# Reading a nanobody interface on a Eubacterium DUF4430 protein

We begin with a nanobody of 120 residues, set against a DUF4430 domain-containing protein from Eubacterium.

The target, possibly one domain of the protein: MNKTNLRKLSICIITILMTFSLWGCGNSKSVKSEKATQKCTLYVTCINAINSNKLQDNIRKAQPKDGVIYETKEVKFTEGESCFDILERELKNEGILIESSITPATKSVYIEGINNLYEFDCGKQSGWMYTVNGDVPNVSCSEYKIKENDEIKFQYTCNLGEDIEKK

The starting binder: EVQLAESGGGLVEPGGSLRLSCAASGRDISLYRLGWGRQAPGKQRELVATISVVGRTYYVDSVKGRFTISRDNAKNTVYLQMNSLKPEDTAVYYCNAAAFSGYFGNEQSWGQGTQVTVSS

The predicted pose of the binder on its target:
């Protein structure tokens, strides 16, 4: 392999590392190295909206046909991160927009929309919910501190959670 | 647990107006999706108006343009302004509070109801 091919391979490696923001900045290790890295899974779906006759066609066409906005995969996190922290980071890395507000009373996040799919887009009982290990937590997604091996799912509901996958 | 108490119902002629109020206690309603449902004789209760934590509203077609839901989080109160009332609006009206998106689990509470009767 000549010097030109080796340099092209090095450029590809650097480019790949830049697409994985956790590795694209080598010096970022010093900022993040003080906390143990743990793992969870994240999944984001709007399949219930896709299958609903209440969703306007222009909104449906802008969504993935299978409803999978973020396919189930392992996500690294550090102790103290919330469900909202990983949602915001991972979806931003995919170029997927989240719209949210901070509630004044609790300083907790309220999710208004993901991927341009908003509360009430699928009727009066519709909006975004989340589950952890199949349970609907009693706290905002910004208040749930992730534990190792948690299975985190954000699911759009059309009927106040009756149509989401849960235990 | 949130406690809900409705008031403002009554007898009104067609075309008239009423304003329903719902006072909440026990919990801060700023964390709840709020709504008004109604139940006509022999019918199931249906939500007709809802307002989210951030003030977005939704109405069923039969009341859209005539009913307005609003919330006053500082007073822990939700309102329903009902204009251009029709005999079909005759029902017991119930205040609703639903914990949604991880507040208080899937808690949903209803008030005791207030009668609205639209007749000449």
């Amino acid at each position: 392999m000549n010097k030109t091919n080796l340099r092209k391979l090095s450029i590809c490696i650097i480019t790949i590392l830049m697409t994985f923001s956790l590795w694209g900045c080598g010096n970022s290790k010093s900022v993040k190295s003080e906390k143990a890295t743990q793992k969870c899974t994240l999944y984001v779906t709007c399949i219930n909206a896709i299958n609903s006759n209440k969703l306007q066609d222009n909104i449906r066409k802008a969504q993935p046909k299978d409803g999978v906005i973020y396919e189930t995969k392992e996500v690294k996190f550090t102790e103290g991160e919330s469900c909202f922290d990983i949602l915001e980071r991972e979806l931003k890395n995919e170029g997927i927009l989240i719209e949210s507000s901070i509630t004044p009373a609790t300083k907790s996040v309220y999710i208004e929309g993901i991927n341009n799919l908003y509360e009430f887009d699928c009727g009066k009982q519709s909006g975004w919910m989340y589950t952890v290990n199949g349970d609907v937590p009693n706290v905002s997604c910004s208040e749930y501190k992730i534990k190792e091996n948690d299975e985190i799912k954000f699911q759009y509901t059309c009927n106040l959670g009756e149509d989401i996958e849960k235990k | 647990e949130v406690q809900l108490a409705e008031s403002g119902g009554g007898l009104v002629e067609p075309g008239g107006s009423l304003r329903l109020s719902c006072a909440a206690s026990g919990r801060d309603i700023s964390l709840y999706r709020l709504g008004w449902g109604r139940q006509a004789p022999g019918k199931q209760r249906e939500l007709v108006a809802t307002i989210s934590v951030v003030g977005r509203t939704y109405y069923v077609d039969s009341v859209k343009g005539r009913f307005t839901i609003s919330r006053d989080n500082a007073k822990n109160t939700v309102y329903l302004q009902m204009n251009s009332l029709k005999p079909e609006d005759t029902a017991v009206y119930y205040c609703n509070a639903a914990a949604f998106s991880g507040y208080f689990g899937n808690e949903q509470s209803w008030g005791q109801g207030t009668q609205v009767t639209v007749s000449s």

Numbering runs sequentially along each chain, without an antibody scheme. Every structure and binding verdict here is computed, and none is measured.

The binder's CDR2 lies across the target's Tyr110, Glu112, Glu119 and Phe120. From CDR1, Arg33 forms a salt bridge with target Glu119, while CDR3 reaches the target's Trp128, Val139 and Leu160.

Each variant is built on the best design so far, the reference, and compared with it. Throughout, mutated residues are the binder's, and the residues they contact are the target's.

## 1. V53F

Val53, in CDR2, rests against the target's Tyr110. Benchmarked against the reference, V53F ranks lower for predicted binding. No reliable pose emerges, perhaps because a phenyl ring needs more room than this spot offers.

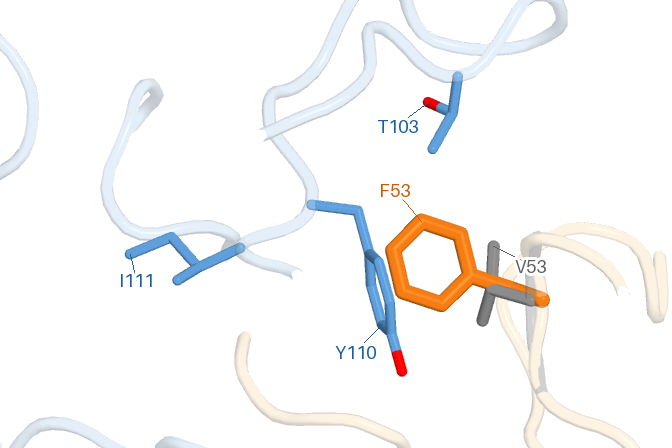
V53F laid onto the earlier pose near target Tyr110 and Ile111, with the old side chain gray, the new one orange and target residues blue. Here and below, any dashes link polar atoms that lie close in one sampled model; the description keeps to bonds found in a majority of the models.

## 2. T50R

Thr50, also in CDR2, packs against target Phe120. With T50R, predicted affinity goes down. The model cannot place this variant confidently; a long cation may fit poorly beside that ring and the target's Lys124.

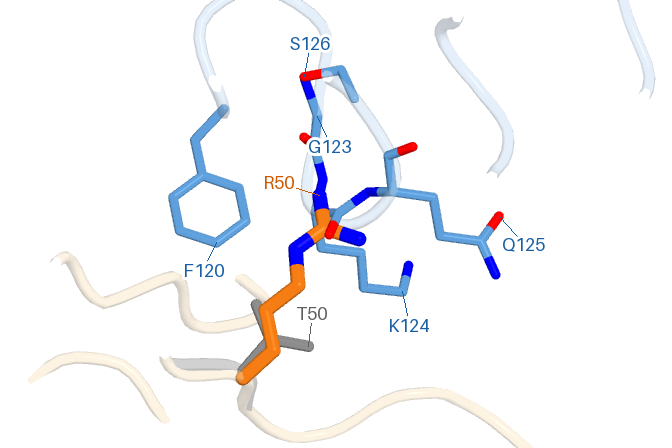
T50R laid onto the earlier pose near target Phe120 and Lys124.

## 3. R56T+Y103I+N106F

Arg56, in CDR2, forms a salt bridge with Glu112 and leans on Glu119 and Phe120. In CDR3, Tyr103 meets Ser140 and Asn106 grazes Met129. With these mutations installed, we expect an inferior binder. The pose is uncertain, and although removing the salt bridge may hurt, we cannot separate the effects.

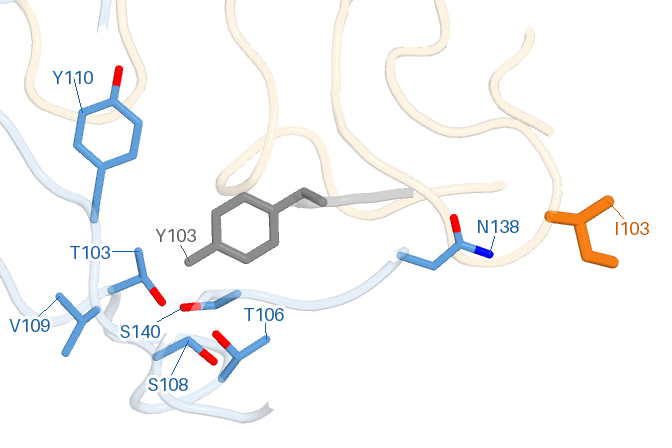
Y103I laid onto the earlier pose near target Tyr110 and Ser140.

## 4. D28S+S52R+G105P

Asp28, in CDR1, brushes Ala105, and Gly105, in CDR3, brushes Pro137 and Asn138. Ser52, in CDR2, hydrogen-bonds to Glu119 and contacts Phe120. Here predicted binding suffers, and no dependable pose appears. A bulky arginine or a rigid proline could be responsible.

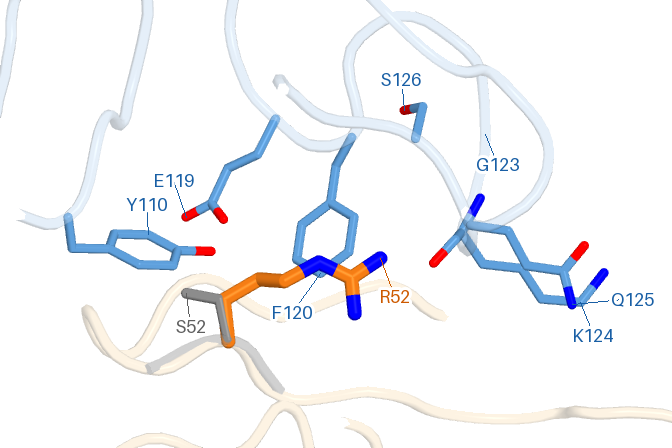
S52R laid onto the earlier pose near target Glu119 and Phe120.

## 5. G102A+F104G

In CDR3, Gly102 shares a backbone hydrogen bond with Val139, while Phe104 just reaches Asn138. This variant ranks far higher for predicted binding and becomes the reference.

Ala102 only grazes Val139 and Ser140, and Gly104 skims Tyr130 and Pro137 through Val139. Such light contacts hardly explain the gain. The pair may let the loop settle differently, since the binder's Gly105 now bonds to the backbone of Pro137.

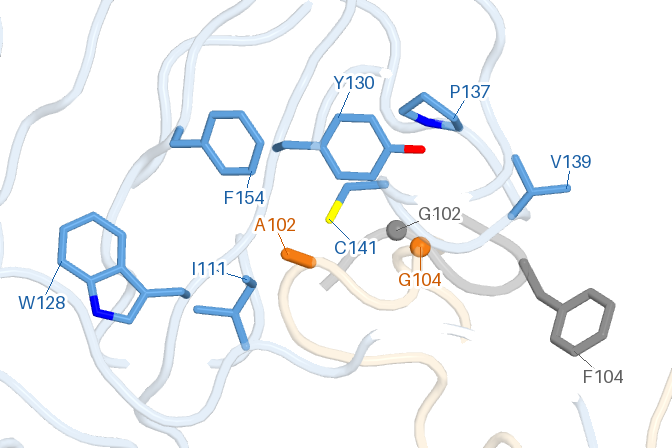
G102A+F104G, with the old binder laid onto the new pose, near target Trp128, Tyr130 and Val139.

## 6. G105A

Gly105 makes that backbone hydrogen bond with Pro137. With G105A, predicted affinity drops sharply. Alanine merely brushes Asn138, and other contacts go too, including Arg56's salt bridge with Glu112. The loop may need a shape, or a close approach, that only glycine allows.

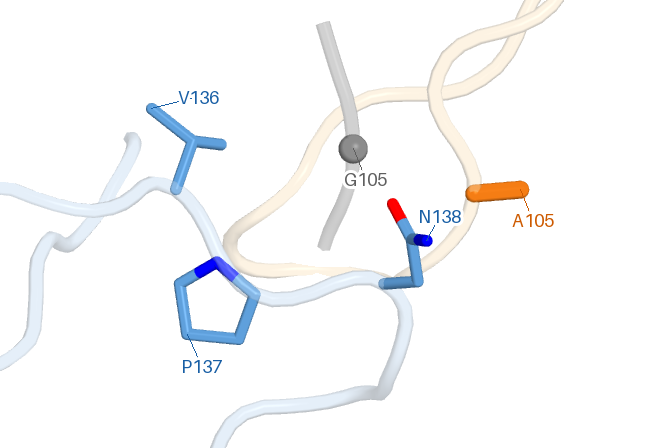
G105A beside target Val136, Pro137 and Asn138.

## 7. L31Y+F100S+Y103F

Leu31, in CDR1, sits against Thr106. In CDR3, Phe100 covers Ser126, Gly127, Met129, Thr157 and Leu160, while Tyr103 grazes Val139 and Ser140. With all three replaced, we expect a far weaker binder. There is no trustworthy pose. Losing the broad phenylalanine contact is a plausible cause, though not an isolated one.

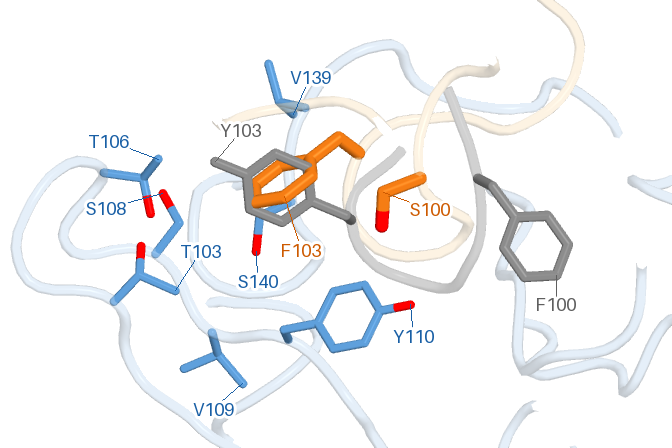
Y103F and F100S, with target residues including Tyr110, Val139 and Ser140.

## 8. Y103L

Tyr103 has only light contact with Val139 and Ser140. With leucine here, predicted binding improves, and we carry the mutation forward.

Leu103 itself just skims Asn138 through Ser140. Elsewhere, the binder's Asn106 gains a hydrogen bond to the backbone of Leu160, while Ala98 loses its packing there. A smaller, nonaromatic side chain may help the loop seat itself.

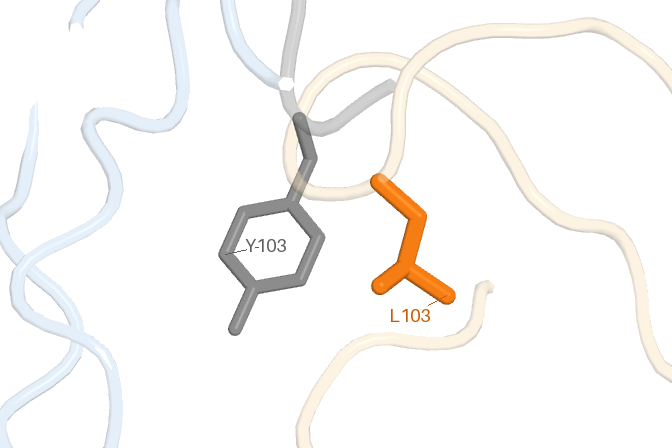
Y103L, with the old binder laid onto the new pose and no target residue close enough to draw.

## 9. L103F

Leu103 lightly touches Asn138, Val139 and Ser140. Against the reference, L103F ranks far lower for predicted binding.

Yet phenylalanine packs against the target's Thr103 and Tyr110 and makes a backbone bond with Val139. Ala98 regains Leu160, but Asn106 loses its hydrogen bond there. The ring may win local contacts at the expense of the loop's overall fit.

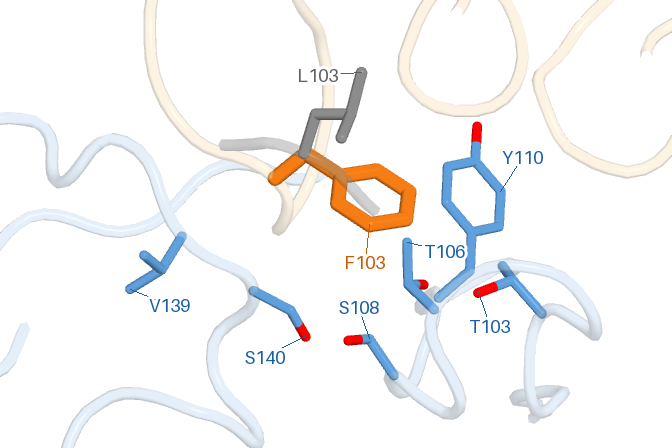
L103F near target Thr103, Tyr110 and Val139.

## 10. A102S

Ala102 makes only glancing contact with Val109 and Ser140. With A102S, predicted affinity goes up, giving us a new reference.

Ser102 packs against Ile111, hydrogen-bonds to its backbone, and makes backbone-to-backbone bonds with Trp128 and Cys141. A small hydroxyl seems well suited to these main-chain partners, enough to outweigh losses that include Arg33's salt bridge with Glu119.

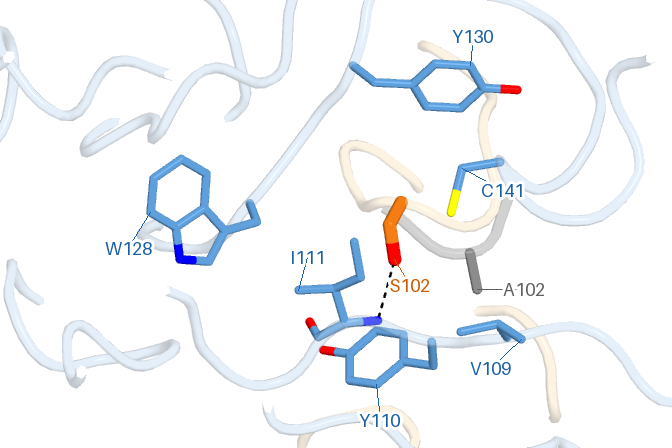
A102S, with the old binder laid onto the new pose, near target Ile111, Trp128 and Cys141.

## 11. G105D

Gly105 still bonds to the backbone of Pro137. With aspartate installed, we expect a much poorer binder. That bond survives, and Arg33 even recovers its salt bridge, so the contacts do not explain the drop. As with alanine, having a side chain here may strain the loop.

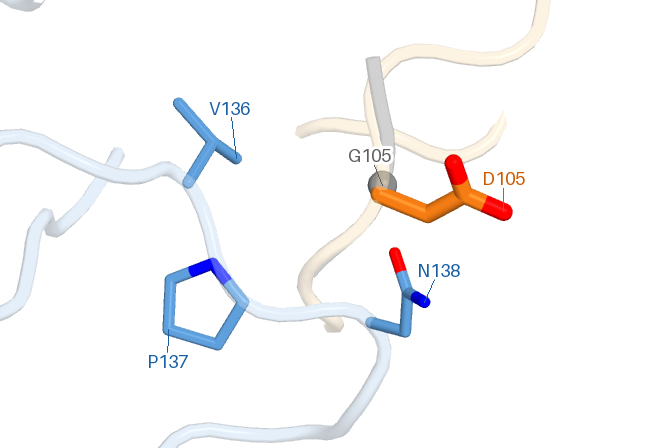
G105D beside target Pro137 and Asn138.

## 12. D28T+R33T+Q108E

In CDR1, Asp28 brushes Ala105, while Arg33 packs on Phe120 and bonds to the backbone of Ser126. In CDR3, Gln108 grazes Leu160. For this trio, predicted binding improves, and all three mutations join the reference.

Thr28 has no lasting contact, Thr33 keeps Phe120, and Glu108 hydrogen-bonds to Gln125 while packing against Leu160. The binder's Asn96 and Leu47 also engage Gln125, and Thr50 trades Phe120 for a bond to the backbone of Lys124. This polar network may outweigh losses such as Arg56's salt bridge with Glu99, but no single mutation can take the credit.

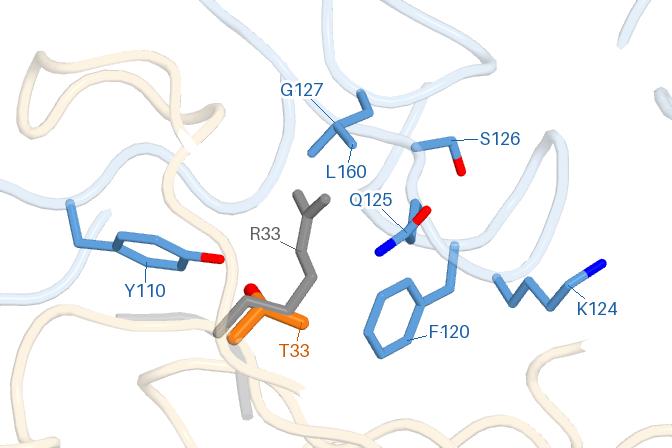
R33T near target Phe120, Lys124, Gln125 and Ser126.

## 13. S102G

Ser102 holds Ile111, Trp128 and Cys141. Compared with the reference, S102G ranks far lower for predicted binding. Glycine only brushes Val139 and Ser140, and the bonds from Thr50 to Lys124 and Asn96 to Gln125 vanish too. This suggests that serine anchors more than its own neighborhood.

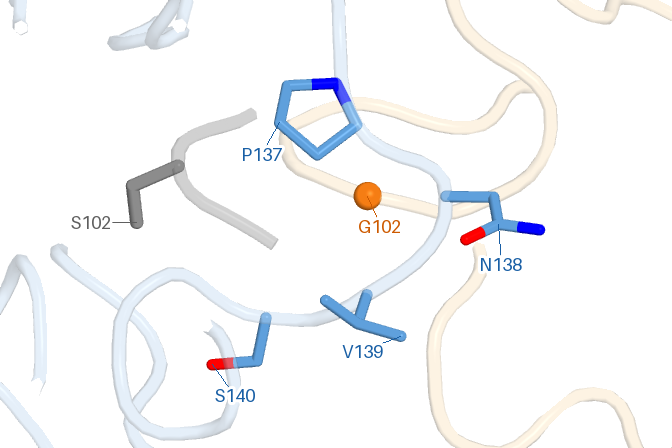
S102G, with the old binder laid onto the new pose, near target Val139 and Ser140.

## 14. G105P

Gly105 again starts with its backbone bond to Pro137. With G105P, predicted affinity falls steeply. Proline packs against Asn138, but that bond is gone, along with those from Thr50 and Asn96. Proline lacks a backbone NH and restricts the chain, consistent with this position needing glycine's freedom.

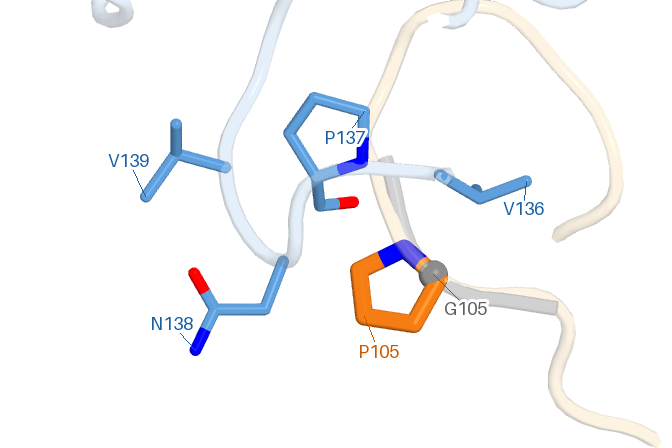
G105P beside target Pro137, Asn138 and Val139.

## 15. E107I

Glu107, in CDR3, has only a faint contact with Leu160. With isoleucine installed, we expect a far inferior binder. No convincing pose is found, and so slight an original contact does not tell us why.

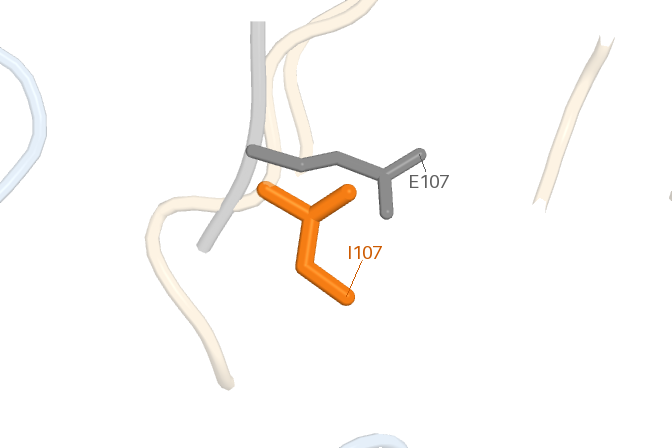
E107I, with no target residue close enough to draw.

## 16. N96R+F100W

In CDR3, Asn96 hydrogen-bonds to Gln125, and Phe100 lies against Gln125, Ser126, Met129 and Leu160. For this pair, predicted binding suffers badly, and the pose is unresolved. Both replacements are larger, and either could crowd the region around Gln125.

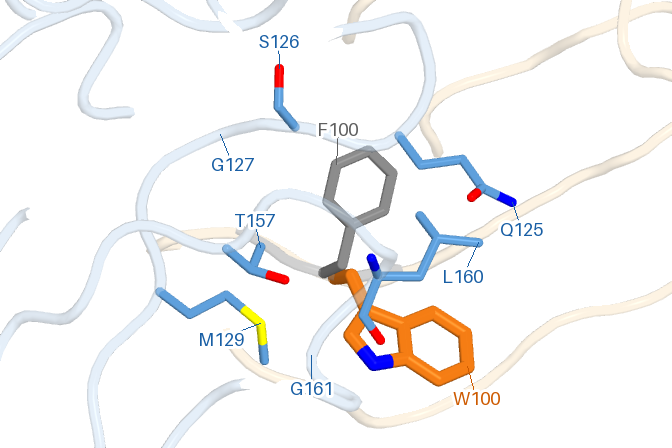
F100W near target Gln125, Met129 and Leu160.

## 17. S101L+E108H

In CDR3, Ser101 contacts Tyr110, while Glu108 bonds to Gln125 and packs against Leu160. This variant ranks far below the reference for predicted binding.

Leu101 adds contacts with Gly127, Trp128 and Met129, but His108 only grazes Leu160, and Asn96 and Phe100 also lose Gln125. Disruption of that network is a likely cause, though either mutation could set it off.

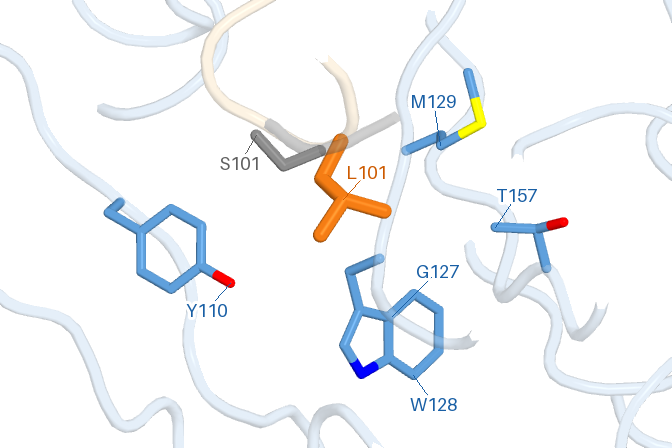
S101L near target Tyr110, Trp128 and Met129.

## What this target wants from a binder

The best design is variant 12, carrying D28T+R33T+G102S+Y103L+F104G+Q108E relative to the start. It is predicted to bind far better than the starting design, with a confidently modelled interface.

Its sequence: EVQLAESGGGLVEPGGSLRLSCAASGRTISLYTLGWGRQAPGKQRELVATISVVGRTYYVDSVKGRFTISRDNAKNTVYLQMNSLKPEDTAVYYCNAAAFSSLGGNEESWGQGTQVTVSS

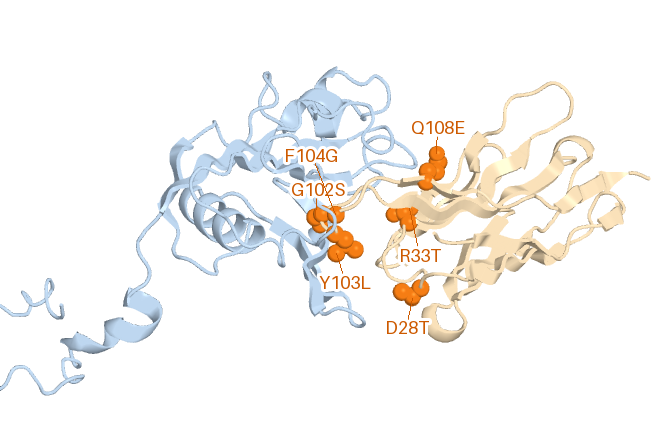
The final complex, with the target pale blue, the binder pale orange and side chains that differ from the start as orange spheres.

The predictions favor a CDR3 that meets the target's backbone with small residues: Ser102 against Ile111, Trp128 and Cys141, and Gly105 against Pro137. Between them, they prefer leucine to an aromatic ring at 103, where it finally packs on the target's Thr103 and Tyr110. Gly104 accompanies them, though it is never tested alone.

The favored design also places Phe100 over Met129 and Leu160, polar Asn96 and Glu108 at Gln125, and Asn106 within bonding reach of Leu160 and Lys166. In CDR2, compact Thr50, Ser52 and Val53 meet Lys124, Glu119 and Tyr110 respectively, while Arg56 and Tyr58 lie against Phe120.

The predictions argue against bulk at binder positions 50 and 53, replacing Gly105, stripping the side chain from Ser102, and swapping Glu107 for isoleucine. Above all, they favor preserving the hydrogen-bond network over adding local packing.